Nanobody variants against a VOC family protein

The target is a VOC family protein from Pseudomonadota: MILYTTLGSSDLARSKTFYDAVLTPLGATIVHDDDHAIGYRAGAGPSAGLMLMTPHNGAPASHGNGVMVALAADSPDQVDDIYDAAMATELATCEGEPGERDCVPGLYAAYFRDPDGNKLGALYFGPGPA

The starting nanobody, numbered sequentially along its chain, is: EVQVVESGGGLVQPGGSLRLSCAASGFSLANRNIHVGWYRQAPGNQHERVAIIVNDIVIDYPDSVKGRFTISRDNAKNTGYLQMNSLKSEDTAVYYCAALSYREDIPEYWGQGTQVTVSS

Structure prediction before any mutation:
């Protein structure tokens, strides 16, 4: 359904530094890299890509209130790995430490913002309470 | 015992160079959840991050040291390094090595610090 999502960046080199560090636990690779955009995709299957782009209008990047990109994790441990990398860069802002989310059975998640204020989540959907 | 120990500090003239070492024991720097960083504190100031390595990516240096300082590590020696070139009096501070993690099951360790003094 979704081919890729675009997030705004005011500094592609800073965004590349952040996402190279954070997306490593997902096995992501760069599939596009030019003066205006850096694109990532993980795995060999049909997965949605993530694109960091400078705004076409030349203005500083902004983030949308209520927008969040959810990164798919295969385990709670992988959620922890992603969050650890994000916070260790000191380029991220915490929006929710790793933990179970009572509102959704089996959801283990962490939330953070990238250097431009874009919100991301690392989410694992497990079997839920036994 | 899990610890990090700094070495290589001292007195140096402006324009000089120093290489700080951070020897880790009791854990491996190759662990992806352990991030080696360097911080400094001058009298009366807050701690400033100088550099950190996260998943083999060097995170951007602050403008005050960019182009002059280089962080690295040698996993075979289990040691991190901070190469400091073109030193200025403003670089005078206590430099701390840190093994950082935001995983709940991995403690963070800070060294005792090594003094770097840049004075003519």
């Amino acid at each position: 359904m979704i081919l890729y999502t675009t997030l705004g960046s005011s500094d592609l080199a800073r965004s590349k530094t952040f996402y190279d560090a954070v997306l490593t636990p997902l096995g992501a690779t760069i599939v596009h890299d030019d003066d205006h955009a850096i694109g990532y995709r993980a795995g060999a299957g049909p997965s949605a890509g993530l694109m960091l782009m400078t705004p076409h209008n030349g203005a500083p990047a902004s983030h949308g209130n209520g927008v969040m990109v959810a990164l798919a994790a295969d385990s709670p441990d992988q959620v922890d790995d992603i969050y650890d990398a994000a916070m260790a860069t000191e380029l991220a802002t915490c929006e929710g430490e790793p933990g179970e989310r009572d509102c959704v059975p089996g959801l283990y998640a962490a939330y953070f913002r990238d250097p431009d204020g874009n919100k991301l989540g690392a989410l694992y959907f497990g079997p839920g309470p036994a | 015992e899990v610890q990090v120990v700094e070495s290589g500090g001292g007195l140096v003239q402006p324009g000089g160079s120093l290489r700080l070492s951070c020897a880790a024991s009791g854990f491996s720097l190759a662990n992806r959840n352990i991030h080696v960083g360097w911080y400094r504190q001058a009298p009366g100031n807050q701690h400033e991050r100088v550099a950190i390595i996260v998943n083999d990516i060097v995170i951007d240096y602050p403008d005050s040291v960019k182009g002059r300082f280089t962080i690295s590590r040698d996993n075979a020696k289990n040691t991190g390094y901070l190469q400091m070139n073109s030193l200025k009096s403003e670089d005078t501070a206590v430099y701390y090595c840190a093994a950082l993690s935001y995983r709940e099951d991995i403690p963070e360790y800070w060294g005792q610090g090594t003094q770097v003094t840049v004075s003519s």

All structures and binding changes described here are computational predictions, not laboratory observations.

What happens with H35→K, in the binder's CDR1?

Prediction: The candidate ranks about level with the start, which remains the running best. Histidine hydrogen-bonds to the target's D84, whereas lysine forms a salt bridge with it. The pose also shifts, bringing binder R32 against target D77 but breaking the hydrogen bond from binder Y39 to target E90, so gains and losses may cancel.

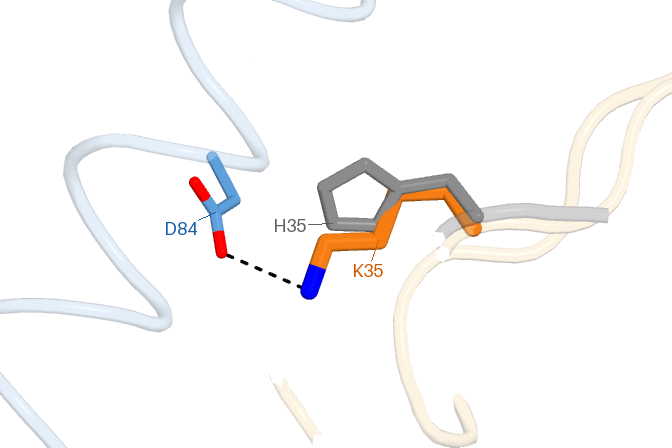
H35→K beside target D84, with the old binder laid onto the new pose, the old side chain in gray, the new one in orange and the target residue in blue. These views use one predicted model apiece and draw its polar contacts as dashes; the description keeps to bonds found in a majority of the models.

How does L100→I, in the binder's CDR3, compare with the start?

Prediction: It outperforms the start in silico and becomes the running best. Neither side chain touches the target steadily, so the effect is probably indirect. In a shifted pose, binder R32 rests against target D77, binder N33 hydrogen-bonds to target D80, and binder R49 moves its hydrogen bond from the backbone of target T89 to that of A88. Other contacts disappear, and it is unclear which change matters.

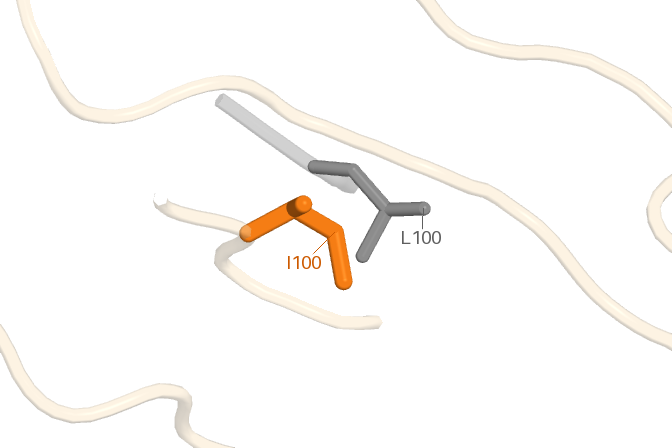
L100→I, with no target residue near enough to be drawn.

With I100 in place, what does H35→R do in CDR1?

Prediction: This candidate ranks far lower. Arginine forms salt bridges with the target's D81 and D84, but histidine's hydrogen bond to D84 goes, as does the one from binder N33 to target D80. Since lysine was tolerated in the starting design, arginine's bulkier end is a likelier cause than its charge.

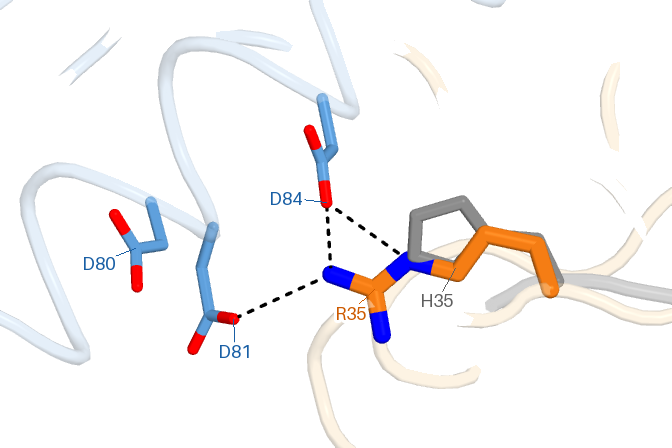
H35→R with target D80, D81 and D84.

What follows from the replacement R103→S in the binder's CDR3?

Prediction: It underperforms the running best in silico by a wide margin. Arginine pairs with the target's D80 and D84 and lies against P98. Serine is short and uncharged, so it presumably cannot do the same, but the variant's pose is too uncertain for its contacts to be described.

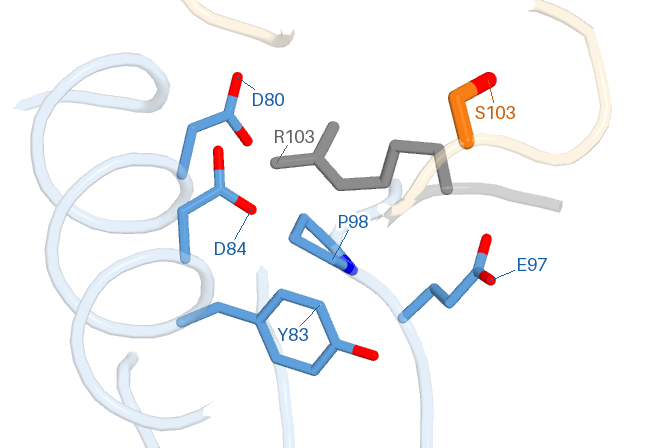
R103→S laid onto the earlier design's pose, with target D80, Y83, D84, E97 and P98.

Where does N55→Y, in the binder's CDR2, rank?

Prediction: It ranks lower than the running best. Asparagine's hydrogen bond to target D81 gives way to a ring lying against target A21, T24 and A85. The pose moves, binder R32 no longer packs against target D77, and binder N33 switches from target D80 to D81 and D84. The added packing apparently does not repay this rearrangement.

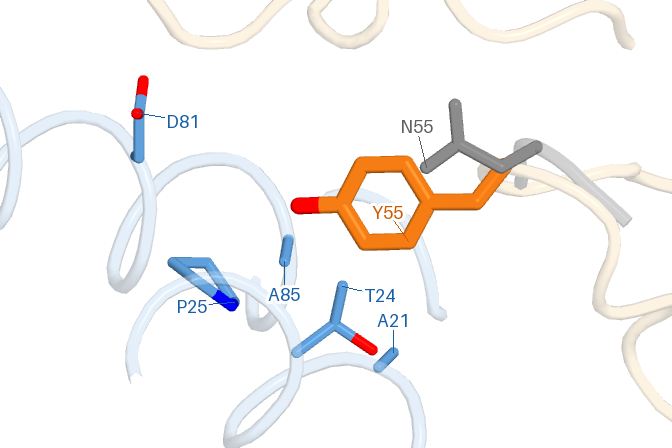
N55→Y with target A21, T24, P25, D81 and A85, the old binder laid onto the new pose.

How does the binder fare with R32→Y in CDR1?

Prediction: The candidate underperforms in silico. Arginine makes salt bridges to the target's D77 and D81. Tyrosine still touches both and hydrogen-bonds to D81, but it is neutral, which suggests that this acidic stretch of helix rewards positive charge beyond simple contact.

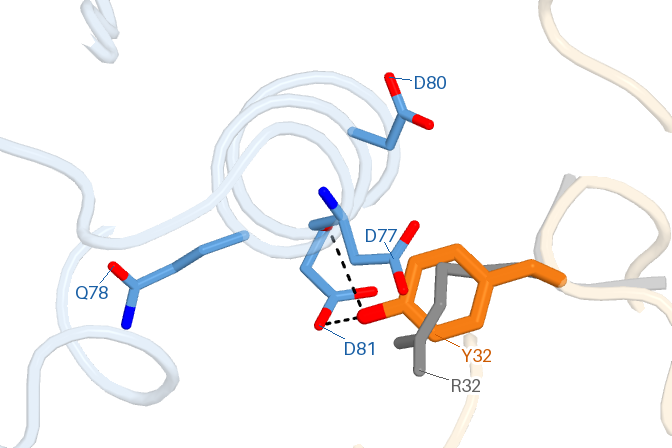
R32→Y with target D77, Q78, D80 and D81.

What is the effect of R103→K in the binder's CDR3?

Prediction: Lysine ranks lower than arginine. It stays against target P98 but loses the salt bridges to D80 and D84. Charge alone therefore seems insufficient here: arginine's longer reach and broad, flat guanidinium group may be what lets it engage both aspartates.

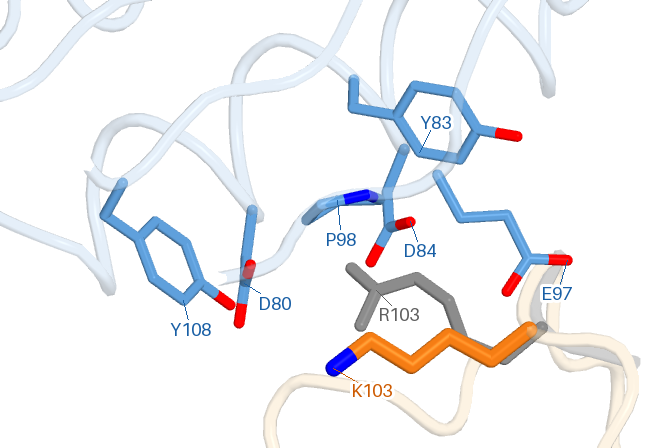
R103→K with target D80, Y83, D84, E97, P98 and Y108.

And Y102→H, at the neighboring CDR3 position?

Prediction: The result ranks far lower than the running best. Tyrosine lies across the target's D84, M87 and A88, while the smaller histidine keeps only M87 and A88. Binder N33 also loses its hydrogen bond to target D80. A poorer fit along this helix may account for the drop.

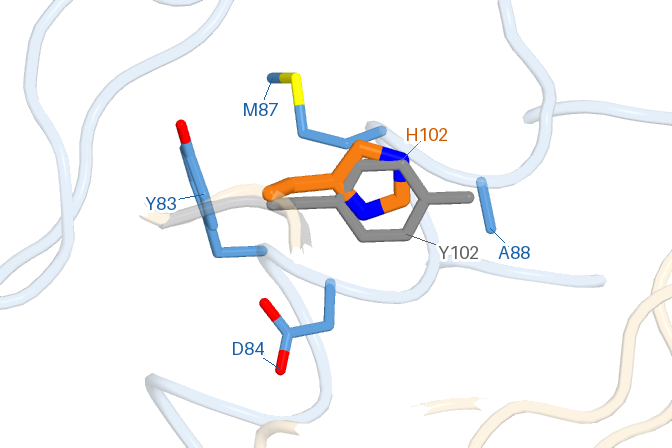
Y102→H with target Y83, D84, M87 and A88.

What if Y102→G removes that side chain altogether?

Prediction: It underperforms the running best in silico, though less severely than histidine. The ring's packing is gone, leaving a backbone hydrogen bond to target D84. The pose shifts, and binder N33 trades target D80 for D81 and D84. Side-chain size alone cannot explain the order of these variants; the new hydrogen bonds may partly compensate in the glycine candidate.

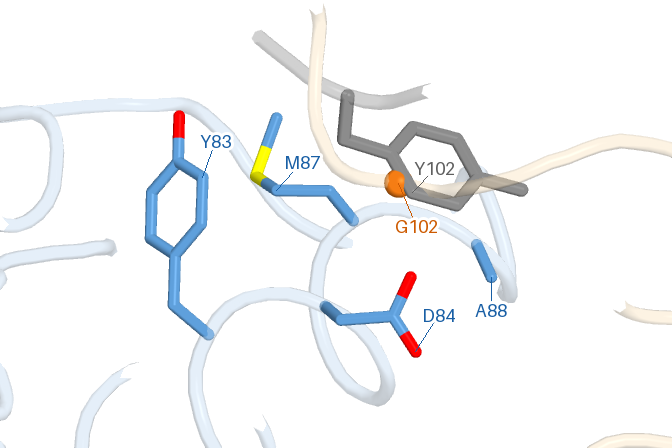
Y102→G with target Y83, D84, M87 and A88.

How does N33→R, in the binder's CDR1, change the ranking?

Prediction: The candidate ranks higher, and R33 joins I100 in the running best. Asparagine's hydrogen bond to target D80 becomes a salt bridge, and arginine also hydrogen-bonds to Y108 on a target strand. The likely benefit is a long, charged side chain that suits an existing acidic partner and reaches a new one without disturbing other contacts.

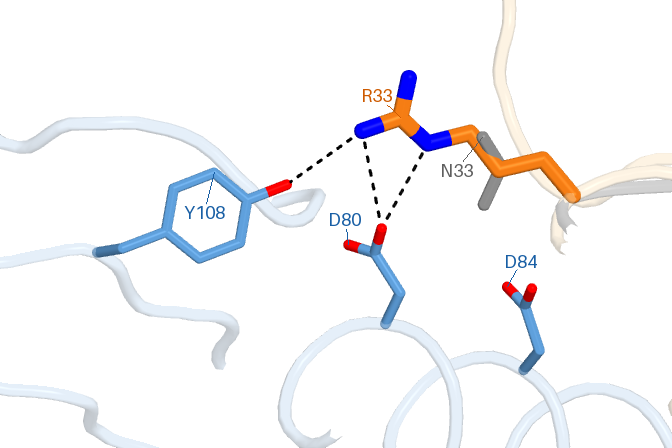
N33→R with target D80, D84 and Y108.

What does the charge reversal E104→R do in the binder's CDR3?

Prediction: The ranking is essentially unchanged, and E104 stays. Glutamate sits near the like-charged target E97 and hydrogen-bonds to it through the binder's backbone. Arginine keeps that bond and adds packing and a salt bridge with E97. The contacts do not explain why this brings no gain.

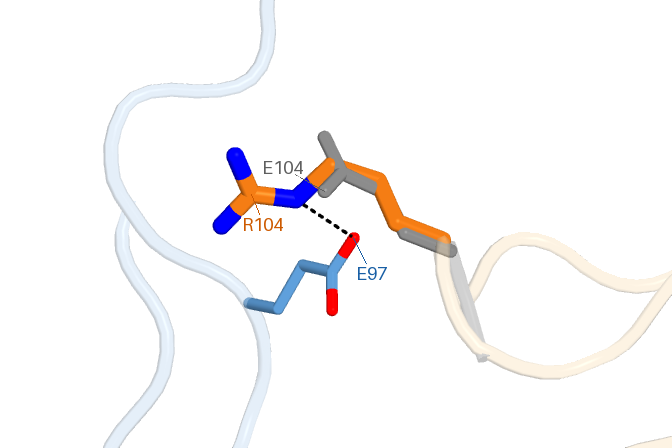
E104→R with target E97.

How does R32→A, in CDR1, compare with the running best?

Prediction: It ranks lower. Alanine gives up the salt bridges to target D77 and D81 and only grazes D84. Together with the tyrosine result, this suggests that binder position 32 needs reach combined with positive charge.

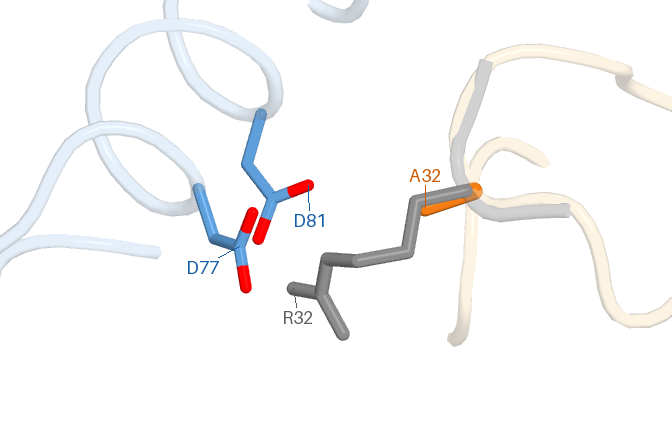
R32→A with target D77 and D81.

What comes of I57→L in the binder's CDR2?

Prediction: The two designs perform about equally in silico, so I57 is kept. Isoleucine touches the target's T24 and P25, and leucine touches these as well as A21. The side chains are alike in size and hydrophobicity, and the extra contact seems to count for little.

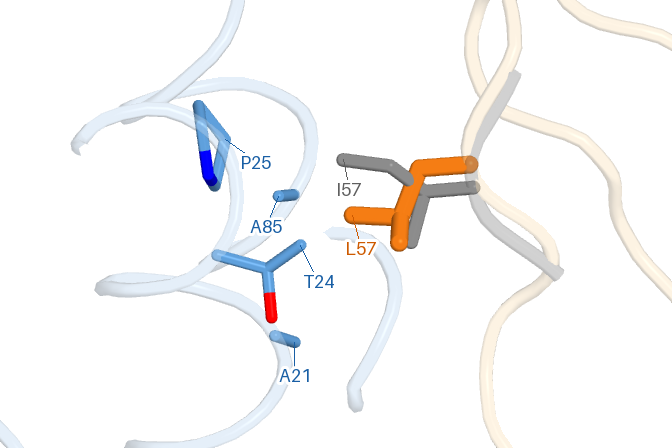
I57→L with target A21, T24, P25 and A85.

Where does a candidate with D60→L, also in CDR2, land?

Prediction: It outperforms the running best in silico and takes its place, carrying I100 and R33 along. Aspartate only brushes target T17, whereas leucine settles against target A88 and T89. Nearby, binder I52 gains contact with target A88 and binder V58 with target A21 and T24, while binder I59 leaves A88. A nonpolar side chain plausibly suits these methyl-bearing helix residues better than a carboxylate does.

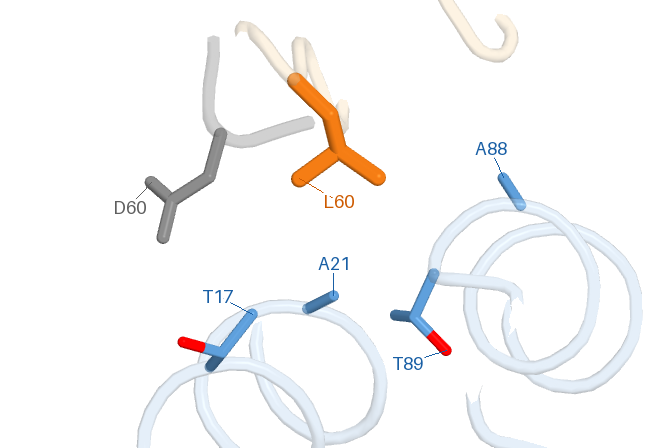
D60→L with target T17, A21, A88 and T89.

With L60 now present, how does E104→R in CDR3 fare?

Prediction: Again it ranks about the same and is not carried forward. Arginine preserves the backbone hydrogen bond to target E97 and turns a like-charge pairing into a salt bridge. A neutral result in both backgrounds suggests that charge at this position matters little.

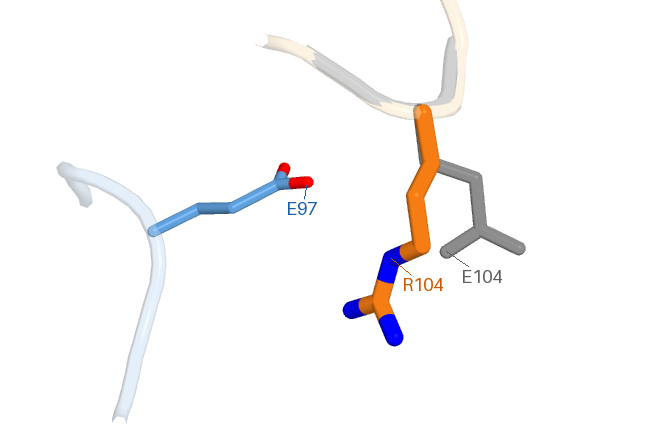
E104→R beside target E97.

What happens when the binder's CDR2 takes L60→Y?

Prediction: Tyrosine underperforms leucine in silico. It makes no lasting contact with the target, giving up leucine's hold on A88 and T89. Binder I52 and V58 lose the contacts they had gained, and binder I59 instead meets target A85, A88 and T89. The large ring may fit this patch less well than a compact aliphatic side chain.

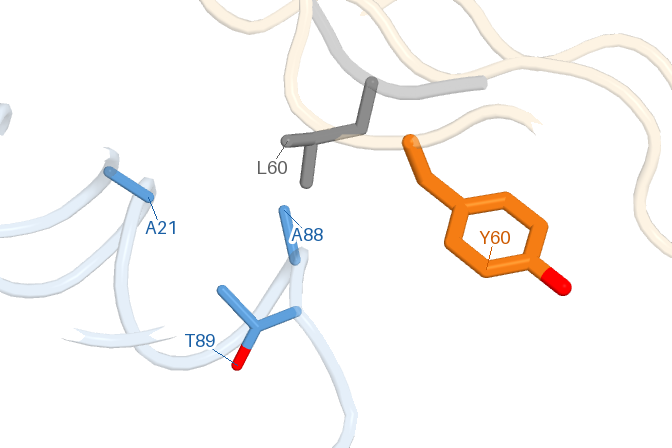
L60→Y with target A21, A88 and T89.

How does I57→N, in the binder's CDR2, affect the design?

Prediction: It ranks on a par with the running best, which stays as it is. Isoleucine here lies against target P25 and D81, while asparagine merely skims T24. With leucine also neutral, packing from this position appears to contribute little.

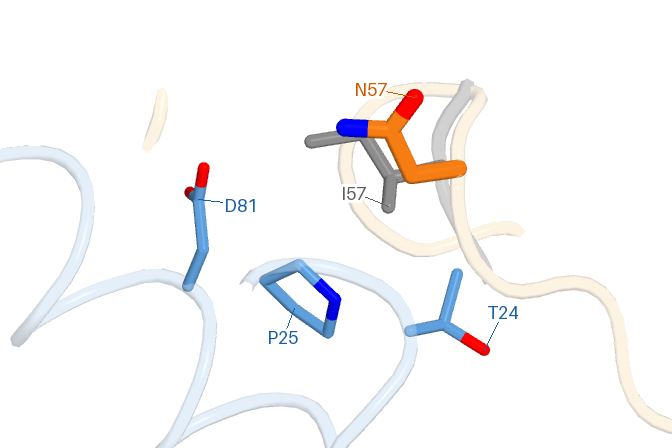
I57→N with target T24, P25 and D81.

The best design overall combines N33→R, D60→L and L100→I, and it ranks far higher than the start, with a confidently predicted interface: EVQVVESGGGLVQPGGSLRLSCAASGFSLANRRIHVGWYRQAPGNQHERVAIIVNDIVILYPDSVKGRFTISRDNAKNTGYLQMNSLKSEDTAVYYCAAISYREDIPEYWGQGTQVTVSS

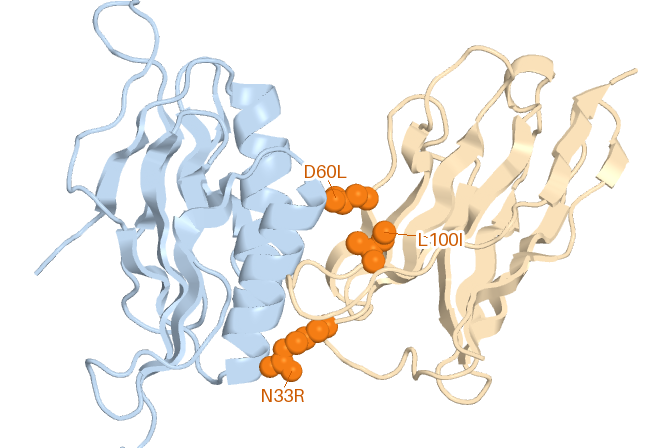
The whole final complex, with the target in pale blue, the binder in pale orange and the side chains that differ from the start as orange spheres.

Against this target, the predictions favor well-placed arginines facing the acidic helix that carries D77, D80, D81 and D84. In the best design, binder R32 touches target D77 and pairs with D81, binder R33 engages target D80 and Y108, and binder R103 bridges target D80 and D84. Smaller hydrogen-bonding side chains complete this polar region, with binder H35 at target D84 and binder N55 at target D81. Binder R49 pairs with target E90, although no replacement tests its importance.

Around the target's M87, A88 and T89, the predictions favor close packing, supplied by tyrosine at binder position 102 and leucine at 60. They also prefer isoleucine to leucine at binder position 100, probably through its influence on the pose. Binder positions 57 and 104 tolerate the replacements tried.

On the binder, the predictions argue against giving up arginine at 32 or 103, even for lysine at 103, and against histidine or glycine at 102, arginine at 35, and tyrosine at 55 or 60. An added salt bridge does not by itself improve predicted binding, as positions 35 and 104 show. Positive charge seems to help where the side chain both reaches the acidic helix and leaves its neighbors' contacts intact.